The target is holo-[acyl-carrier-protein] synthase from Verrucomicrobiae: MIFGTGIDIIDVARIGRVHSRWGEKFLNKFLRPDEIKYCQQQADPSPSIAARFAGKEAVSKAFGTGIGEKLNWHDLEIVHHERGRPMVRLHGKAKVLLMELGGKSVHISLSHSDGQAAAMAVLEG

The starting binder is a nanobody (VHH): QVQLVETGGGLVQAGGSLRLSCVASGGTSSIFSMGWFRQAPGKERDFVAGINLRNSYTYYQDSVKGRFTISRDNAKNTVYLQMNSLKPEDTAVYYCKAYILGYRRPRLLSAVWGRGTLVTVSS

This is the structural model for those sequences.
Amino acid sequence: MIFGTGIDIIDVARIGRVHSRWGEKFLNKFLRPDEIKYCQQQADPSPSIAARFAGKEAVSKAFGTGIGEKLNWHDLEIVHHERGRPMVRLHGKAKVLLMELGGKSVHISLSHSDGQAAAMAVLEG
Amino acid sequence: QVQLVETGGGLVQAGGSLRLSCVASGGTSSIFSMGWFRQAPGKERDFVAGINLRNSYTYYQDSVKGRFTISRDNAKNTVYLQMNSLKPEDTAVYYCKAYILGYRRPRLLSAVWGRGTLVTVSS
Repeated sequence: MIFGTGIDIIDVARIGRVHSRWGEKFLNKFLRPDEIKYCQQQADPSPSIAARFAGKEAVSKAFGTGIGEKLNWHDLEIVHHERGRPMVRLHGKAKVLLMELGGKSVHISLSHSDGQAAAMAVLEG
Repeated sequence: QVQLVETGGGLVQAGGSLRLSCVASGGTSSIFSMGWFRQAPGKERDFVAGINLRNSYTYYQDSVKGRFTISRDNAKNTVYLQMNSLKPEDTAVYYCKAYILGYRRPRLLSAVWGRGTLVTVSS
């Protein structure tokens, strides 16, 4: 059963400009260490960074809380399994929130072009 | 009103095991989920494990996954936390929490806490 959905779209160039200006300080605000490593291994990290930002926003909307007291950026981790398919791993407060909502799992889909990154999330319960 | 009573706490050496019990009474049919939280001295109350009582789906904090097991006995309105391979950092007061499905529109969630049971793990 679907308990919630979320979608988010973000400009890749905007993410790239903030990253160029602030470096790892920017990434540390919303990415976990392994996510930073993954993004930095890409020839151009901006699309991967933007996709993860949009992914975490979309997940927060699927939970119905947004990013805040009940759900922080670092409670979410975008990982890749099975032929590079993106998935979300839940940590800390996100696990509590999933249990409080009676949920089973969160599914994501990520896409990007030269200009935009988009993400969709579905909370299944 | 739902009331929760935790038992099973105590003193145990590192590497040991304990089994906590949480017995629910009063309107227990409205409980849809139960969980265990713990509070170490000087720290905030942290999630440990939870169970959905309708489909038996379980949830674990990473630090206890593989060592702790949450389970239930519906006949006794009881939820258990089996704690194996205990470490000194597991020392805390362990609280049972029940999540109660409300009858108002929209669906209103409420929660009840137990009084807690002390677990001390000596090195």

The site is the end of a target helix, K95 to L101, and the turn through G102 and G103 into the strand at K104. Numbering is sequential along each chain, with no antibody scheme. The structures are computed, and every statement about binding is a prediction from a modeled interface score, not a measurement.

At the start, binder F47, Y59 and Y99 surround target M99, and binder Y57 lies against target K104. Salt bridges join binder D62 to target K95 and binder K97 to target E100. Edits carry forward only when they outscore the best design so far.

The first step, Y59W in CDR2, scores below the starting design. The tyrosine rests on target L98 and M99 and hydrogen bonds to the G103 backbone, whereas the variant has no reliable pose. The larger indole probably cannot reproduce that combination.

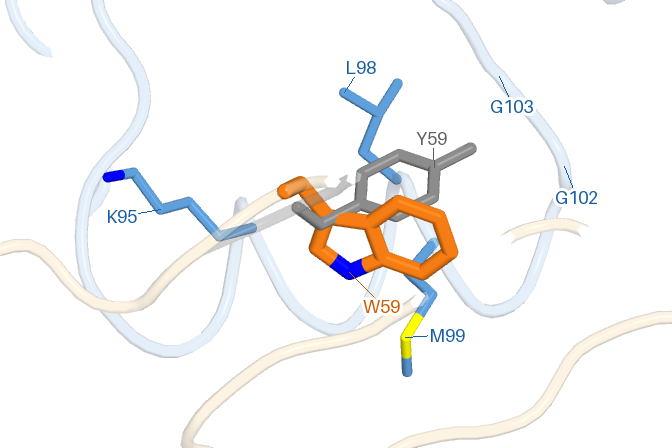
Y59W overlaid on the earlier pose, with the old side chain gray, the new one orange, and target residues including L98, M99 and G103 blue. The close-ups each come from a single predicted structure, whose polar contacts are dashed; the text follows the consensus of the predictions, so the two can differ.

N52H+Y99K is inferior by the score. In CDR2, N52 only grazes target G102, but Y99 in CDR3 covers target M99 and E100 and hydrogen bonds to the latter. Although lysine could pair with that glutamate, the variant cannot be placed confidently. The lost ring or the added histidine could be responsible.

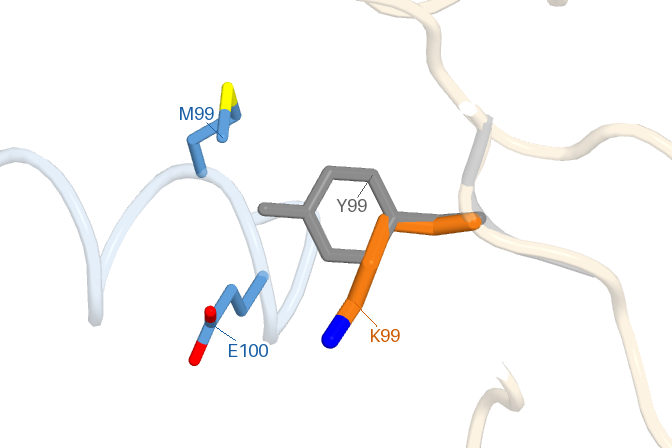
Y99K overlaid on the earlier pose, beside target M99 and E100.

K97Y, in CDR3, scores below the start. It removes the charge that pairs with target E100, and the docking becomes uncertain. The trouble may be the ring's bulk as much as the missing salt bridge.

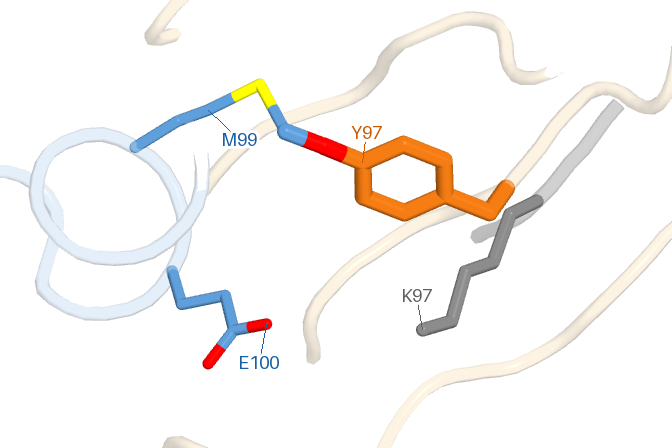
K97Y with target M99 and E100.

With S33W in CDR1, the design is far inferior by the score. The serine just brushes target M99, and no convincing complex forms with tryptophan, which presumably needs space that the methionine occupies.

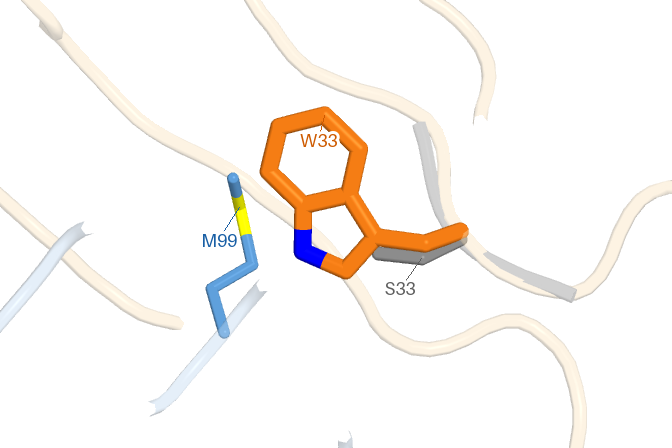
S33W overlaid on the earlier pose, near target M99.

The CDR2 pair G50L+Y59T scores far below the start. Leucine adds bulk where glycine sits close to target M99, while threonine is probably too short to bond to target G103 as the tyrosine does. Either could account for the unresolved pose.

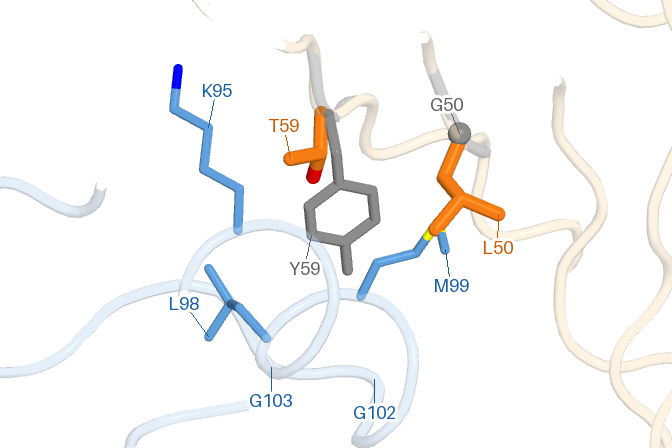
G50L+Y59T overlaid on the earlier pose, facing target L98, M99 and G103.

G50L+N52D+L109Y is far inferior by the score. The original residues, two in CDR2 and one in CDR3, lightly touch target M99, G102 and E100, respectively. With no dependable pose I can only suspect crowding, or an aspartate placed near backbone carbonyls.

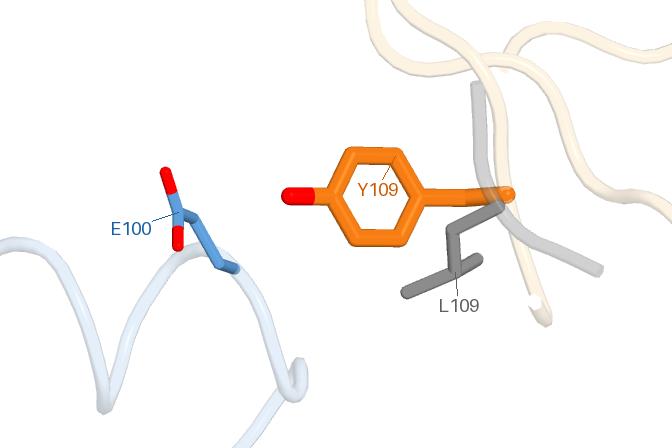
L109Y overlaid on the earlier pose, near target E100.

Next, Y57Q+Y99L+L101P scores below the start. It removes the CDR2 tyrosine that bonds to the target K104 backbone and the ring over target M99 and E100. Binder L101 has no stable contact, though proline could reshape CDR3. The placement is uncertain, and these effects cannot be separated.

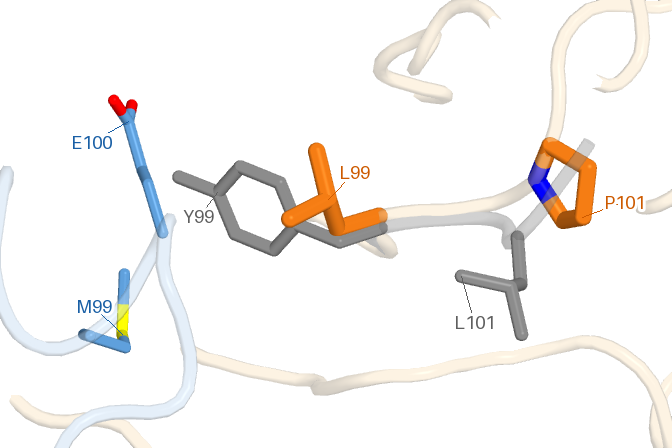
Y99L+L101P overlaid on the earlier pose, with target M99 and E100.

F32N+M34V, in CDR1, scores above the start and becomes the best design so far. Position 32 gives up its faint contact with target M99 and E100, and position 34 still only skims M99. The gains lie elsewhere: binder F37 meets target V96, binder N52 bonds to the target G102 backbone, and binder L101 meets the target's own L101. The smaller side chains may let the surrounding surface settle.

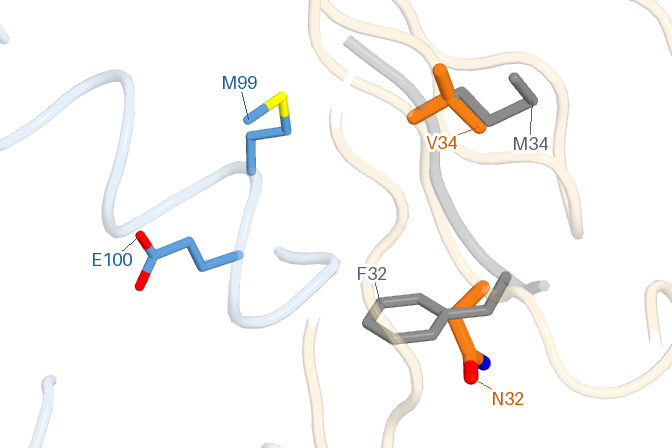
F32N+M34V with target M99 and E100.

On this background, N52F+N55F+Y99L is far inferior by the score. Phenylalanine cannot make the asparagine's hydrogen bond from position 52 to target G102, position 55 gains bulk near target K104, and leucine replaces the ring over target M99 and E100. No trustworthy pose emerges to distinguish these possible costs.

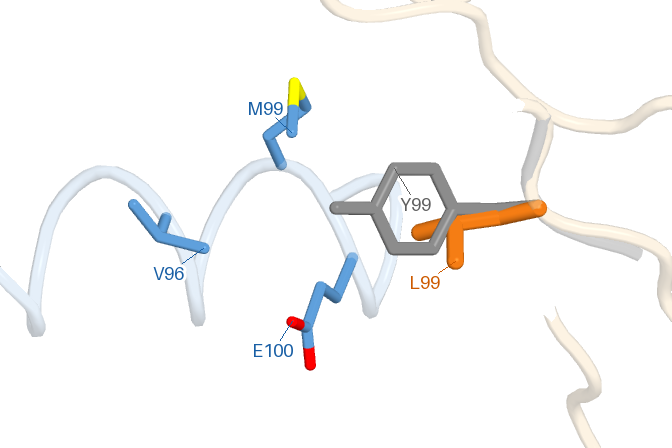
Y99L overlaid on the earlier pose, beside target V96, M99 and E100.

K97E scores about level with the best design so far and is not kept. By now the lysine hardly reaches target E100, and the glutamate makes no lasting contact. Tolerance of a charge reversal suggests that this design does not depend on the original salt bridge.

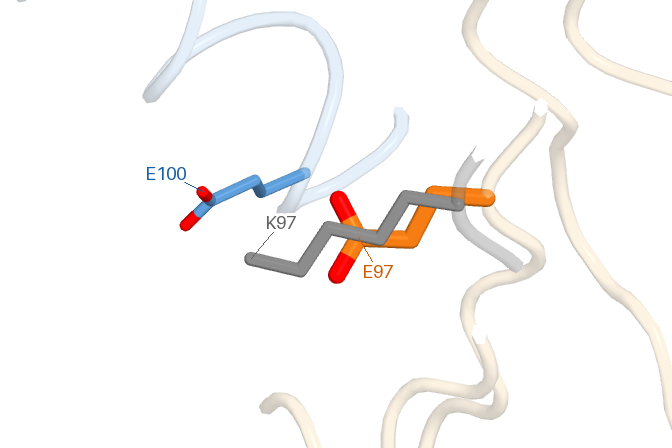
K97E with target E100.

N55G+Y59Q+L101F scores below the best design so far. Glutamine only grazes target K95 and L98, losing the tyrosine's packing and hydrogen bond, while binder positions 55 and 101 disengage. The nanobody shifts, so its Y57 loses the bond to target K104 and its P106 leaves target F3 and L101. Removing Y59 is a plausible cause, though not an isolated one.

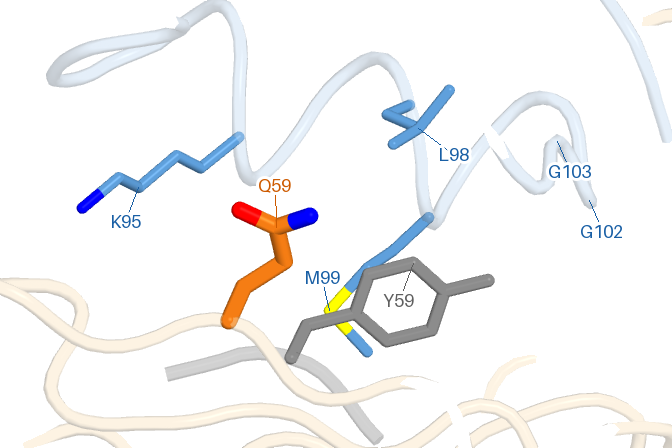
Y59Q with target K95, L98, M99 and G103.

Y59R+K97R+R104Q is far inferior by the score. The two CDR3 residues have only marginal contacts, K97 with target E100 and R104 with target M1. I therefore suspect the flexible, charged arginine replacing a ring on target L98 and M99, but there is no credible pose to check.

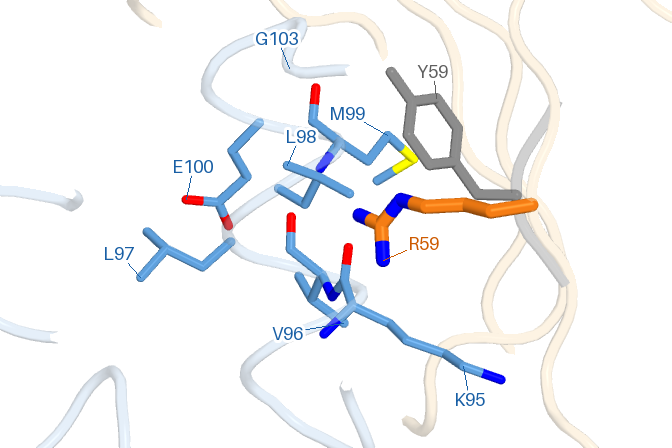
Y59R overlaid on the earlier pose, along target K95 to E100 and G103.

Y57R scores far above the best design so far and is carried forward. Arginine keeps the contact with target K104, reaches the C-terminal G125, and bonds to the backbone of G102 instead of K104. Its long chain and hydrogen bond donors seem well suited to the carbonyls of this turn. As the pose shifts, binder N32 bonds to the target E100 backbone, binder S33 meets target M99, and binder F47 meets target K95. The gain comes despite losing the binder's N52 hydrogen bond, D62 salt bridge and L101 packing.

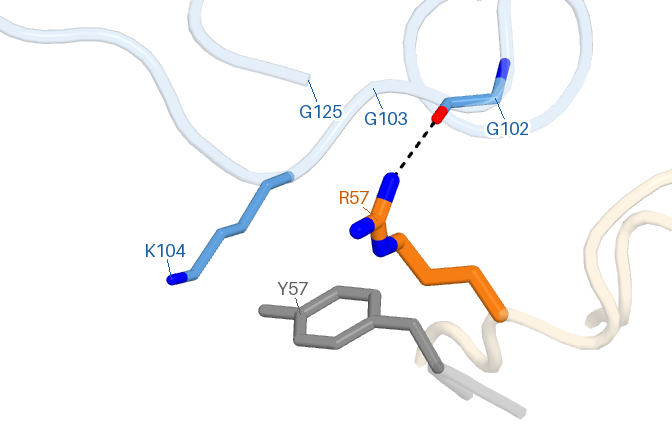
Y57R with target G102, G103, K104 and G125.

R57I+Y59K is far inferior to that design by the score. Isoleucine's side chain cannot donate a bond to target G102, and lysine offers no flat face to target L98 and M99. Disturbing both neighboring anchors probably explains why the model finds no settled pose.

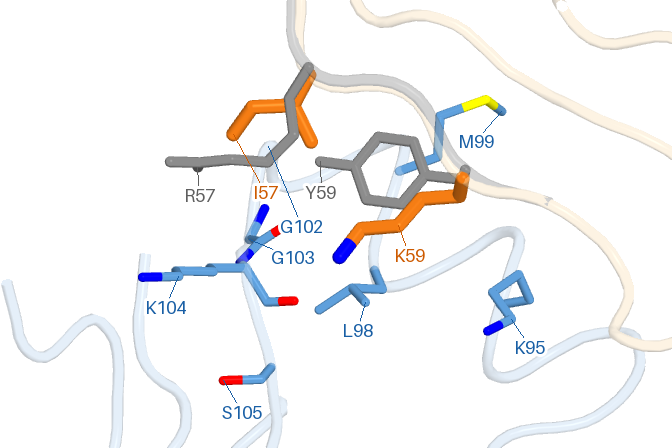
R57I+Y59K overlaid on the earlier pose, with target L98, M99 and G102 to K104.

S33A+L101G+L108A is superior by the score, and all three edits stay. Alanine 33 keeps the packing on target M99. In CDR3, position 101 remains out of contact and A108 now brushes target E100, while binder N32 and L109 lose their bond and packing with that glutamate. These contacts do not explain the gain, though a small nonpolar side chain should suit the methionine.

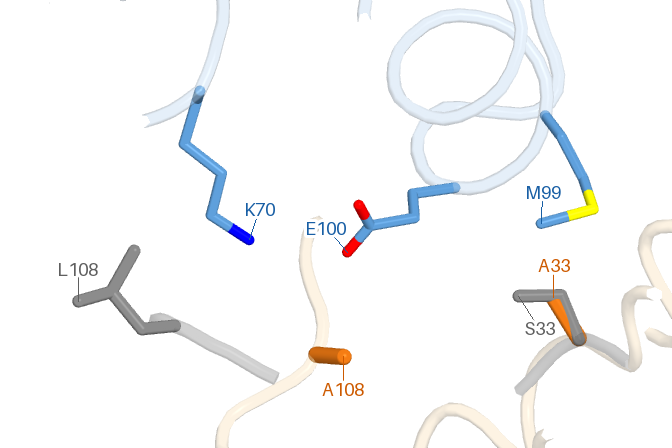
S33A+L108A with target K70, M99 and E100.

N52Q scores below this new design. The asparagine now bonds to the target M99 backbone and lies against G102. Glutamine keeps both interactions and adds a bond to the target E100 backbone, so the contacts alone would mislead us. Perhaps the longer side chain fits only with strain.

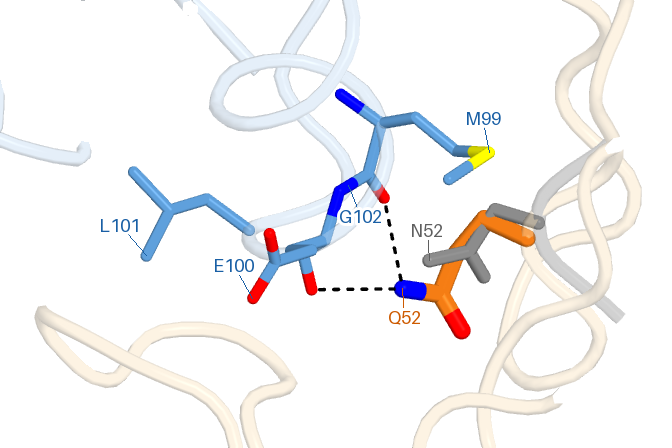
N52Q with target M99 to G102.

With Y59E, the design scores far below the best design so far. The ring on target L98 and M99 is gone, as is any well-defined pose. A carboxylate is probably a poor partner for that nonpolar patch, and it cannot donate a hydrogen bond to target G103.

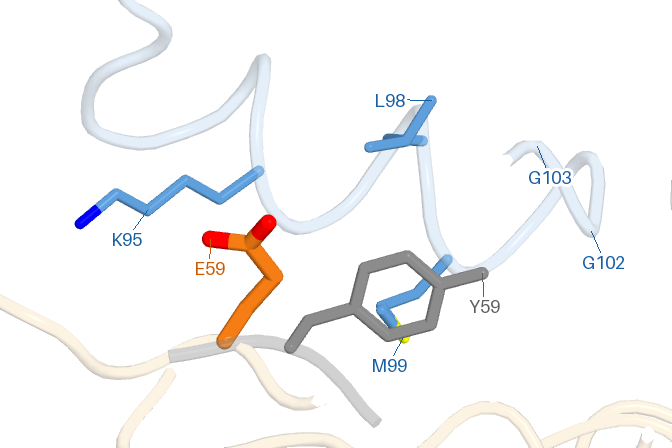
Y59E overlaid on the earlier pose, facing target L98, M99 and G103.

N52D+R54F is far inferior by the score. Aspartate loses the bond to the target M99 backbone and scarcely reaches G102, while CDR2 position 54 has no steady contact before or after. Binder A33 also leaves target M99, binder Y99 leaves target V96, and binder N55 loses its bond to target G102. Replacing an amide donor with a negative charge at the helix's carbonyl end is the likelier cause, though R54F may contribute.

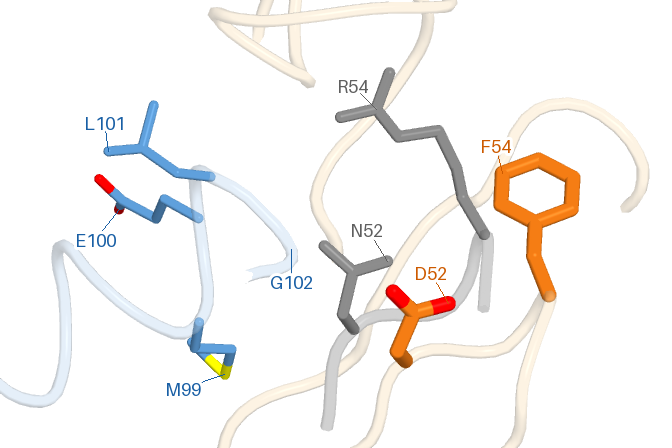
N52D+R54F with target M99 to G102.

The best design overall carries F32N+S33A+M34V+Y57R+L101G+L108A and scores far above the start, with a confidently predicted interface: QVQLVETGGGLVQAGGSLRLSCVASGGTSSINAVGWFRQAPGKERDFVAGINLRNSRTYYQDSVKGRFTISRDNAKNTVYLQMNSLKPEDTAVYYCKAYIGGYRRPRALSAVWGRGTLVTVSS

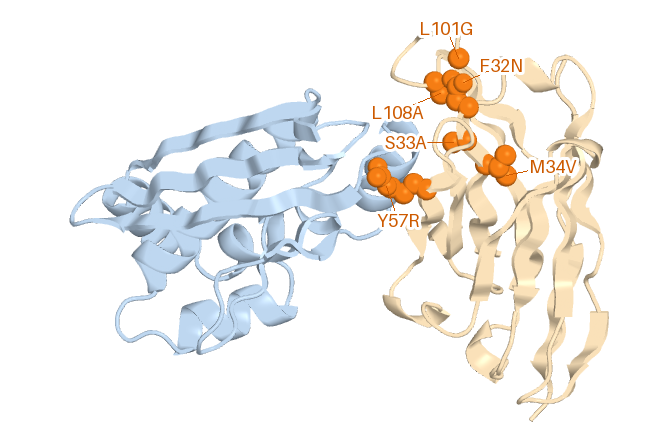
The final complex, with the target pale blue, the binder pale orange, and side chains that differ from the start as orange spheres.

The predictions favor a binder that encloses target V96, L98 and M99 in aromatic rings, here F37, F47, Y59 and Y99. Tyrosine at 59 both packs and bonds to the target G103 backbone, and every variant replacing it scores lower. Binder positions 33 and 50 appear to need small side chains, although the evidence for 50, as for 99, comes only from combined edits.

At the helix end and turn, the predictions favor hydrogen bond donors aimed at the target backbone: arginine at binder 57 above all, and asparagine at 52, supported by N55. Binder Y60 and D62 hold target K95 at the other edge, with D62 also reaching target R89, though neither is tested by an edit. A positive charge at binder 97 looks dispensable. The changes to avoid are added bulk beside target M99, a charged replacement for binder Y59, and a longer or acidic side chain at binder 52.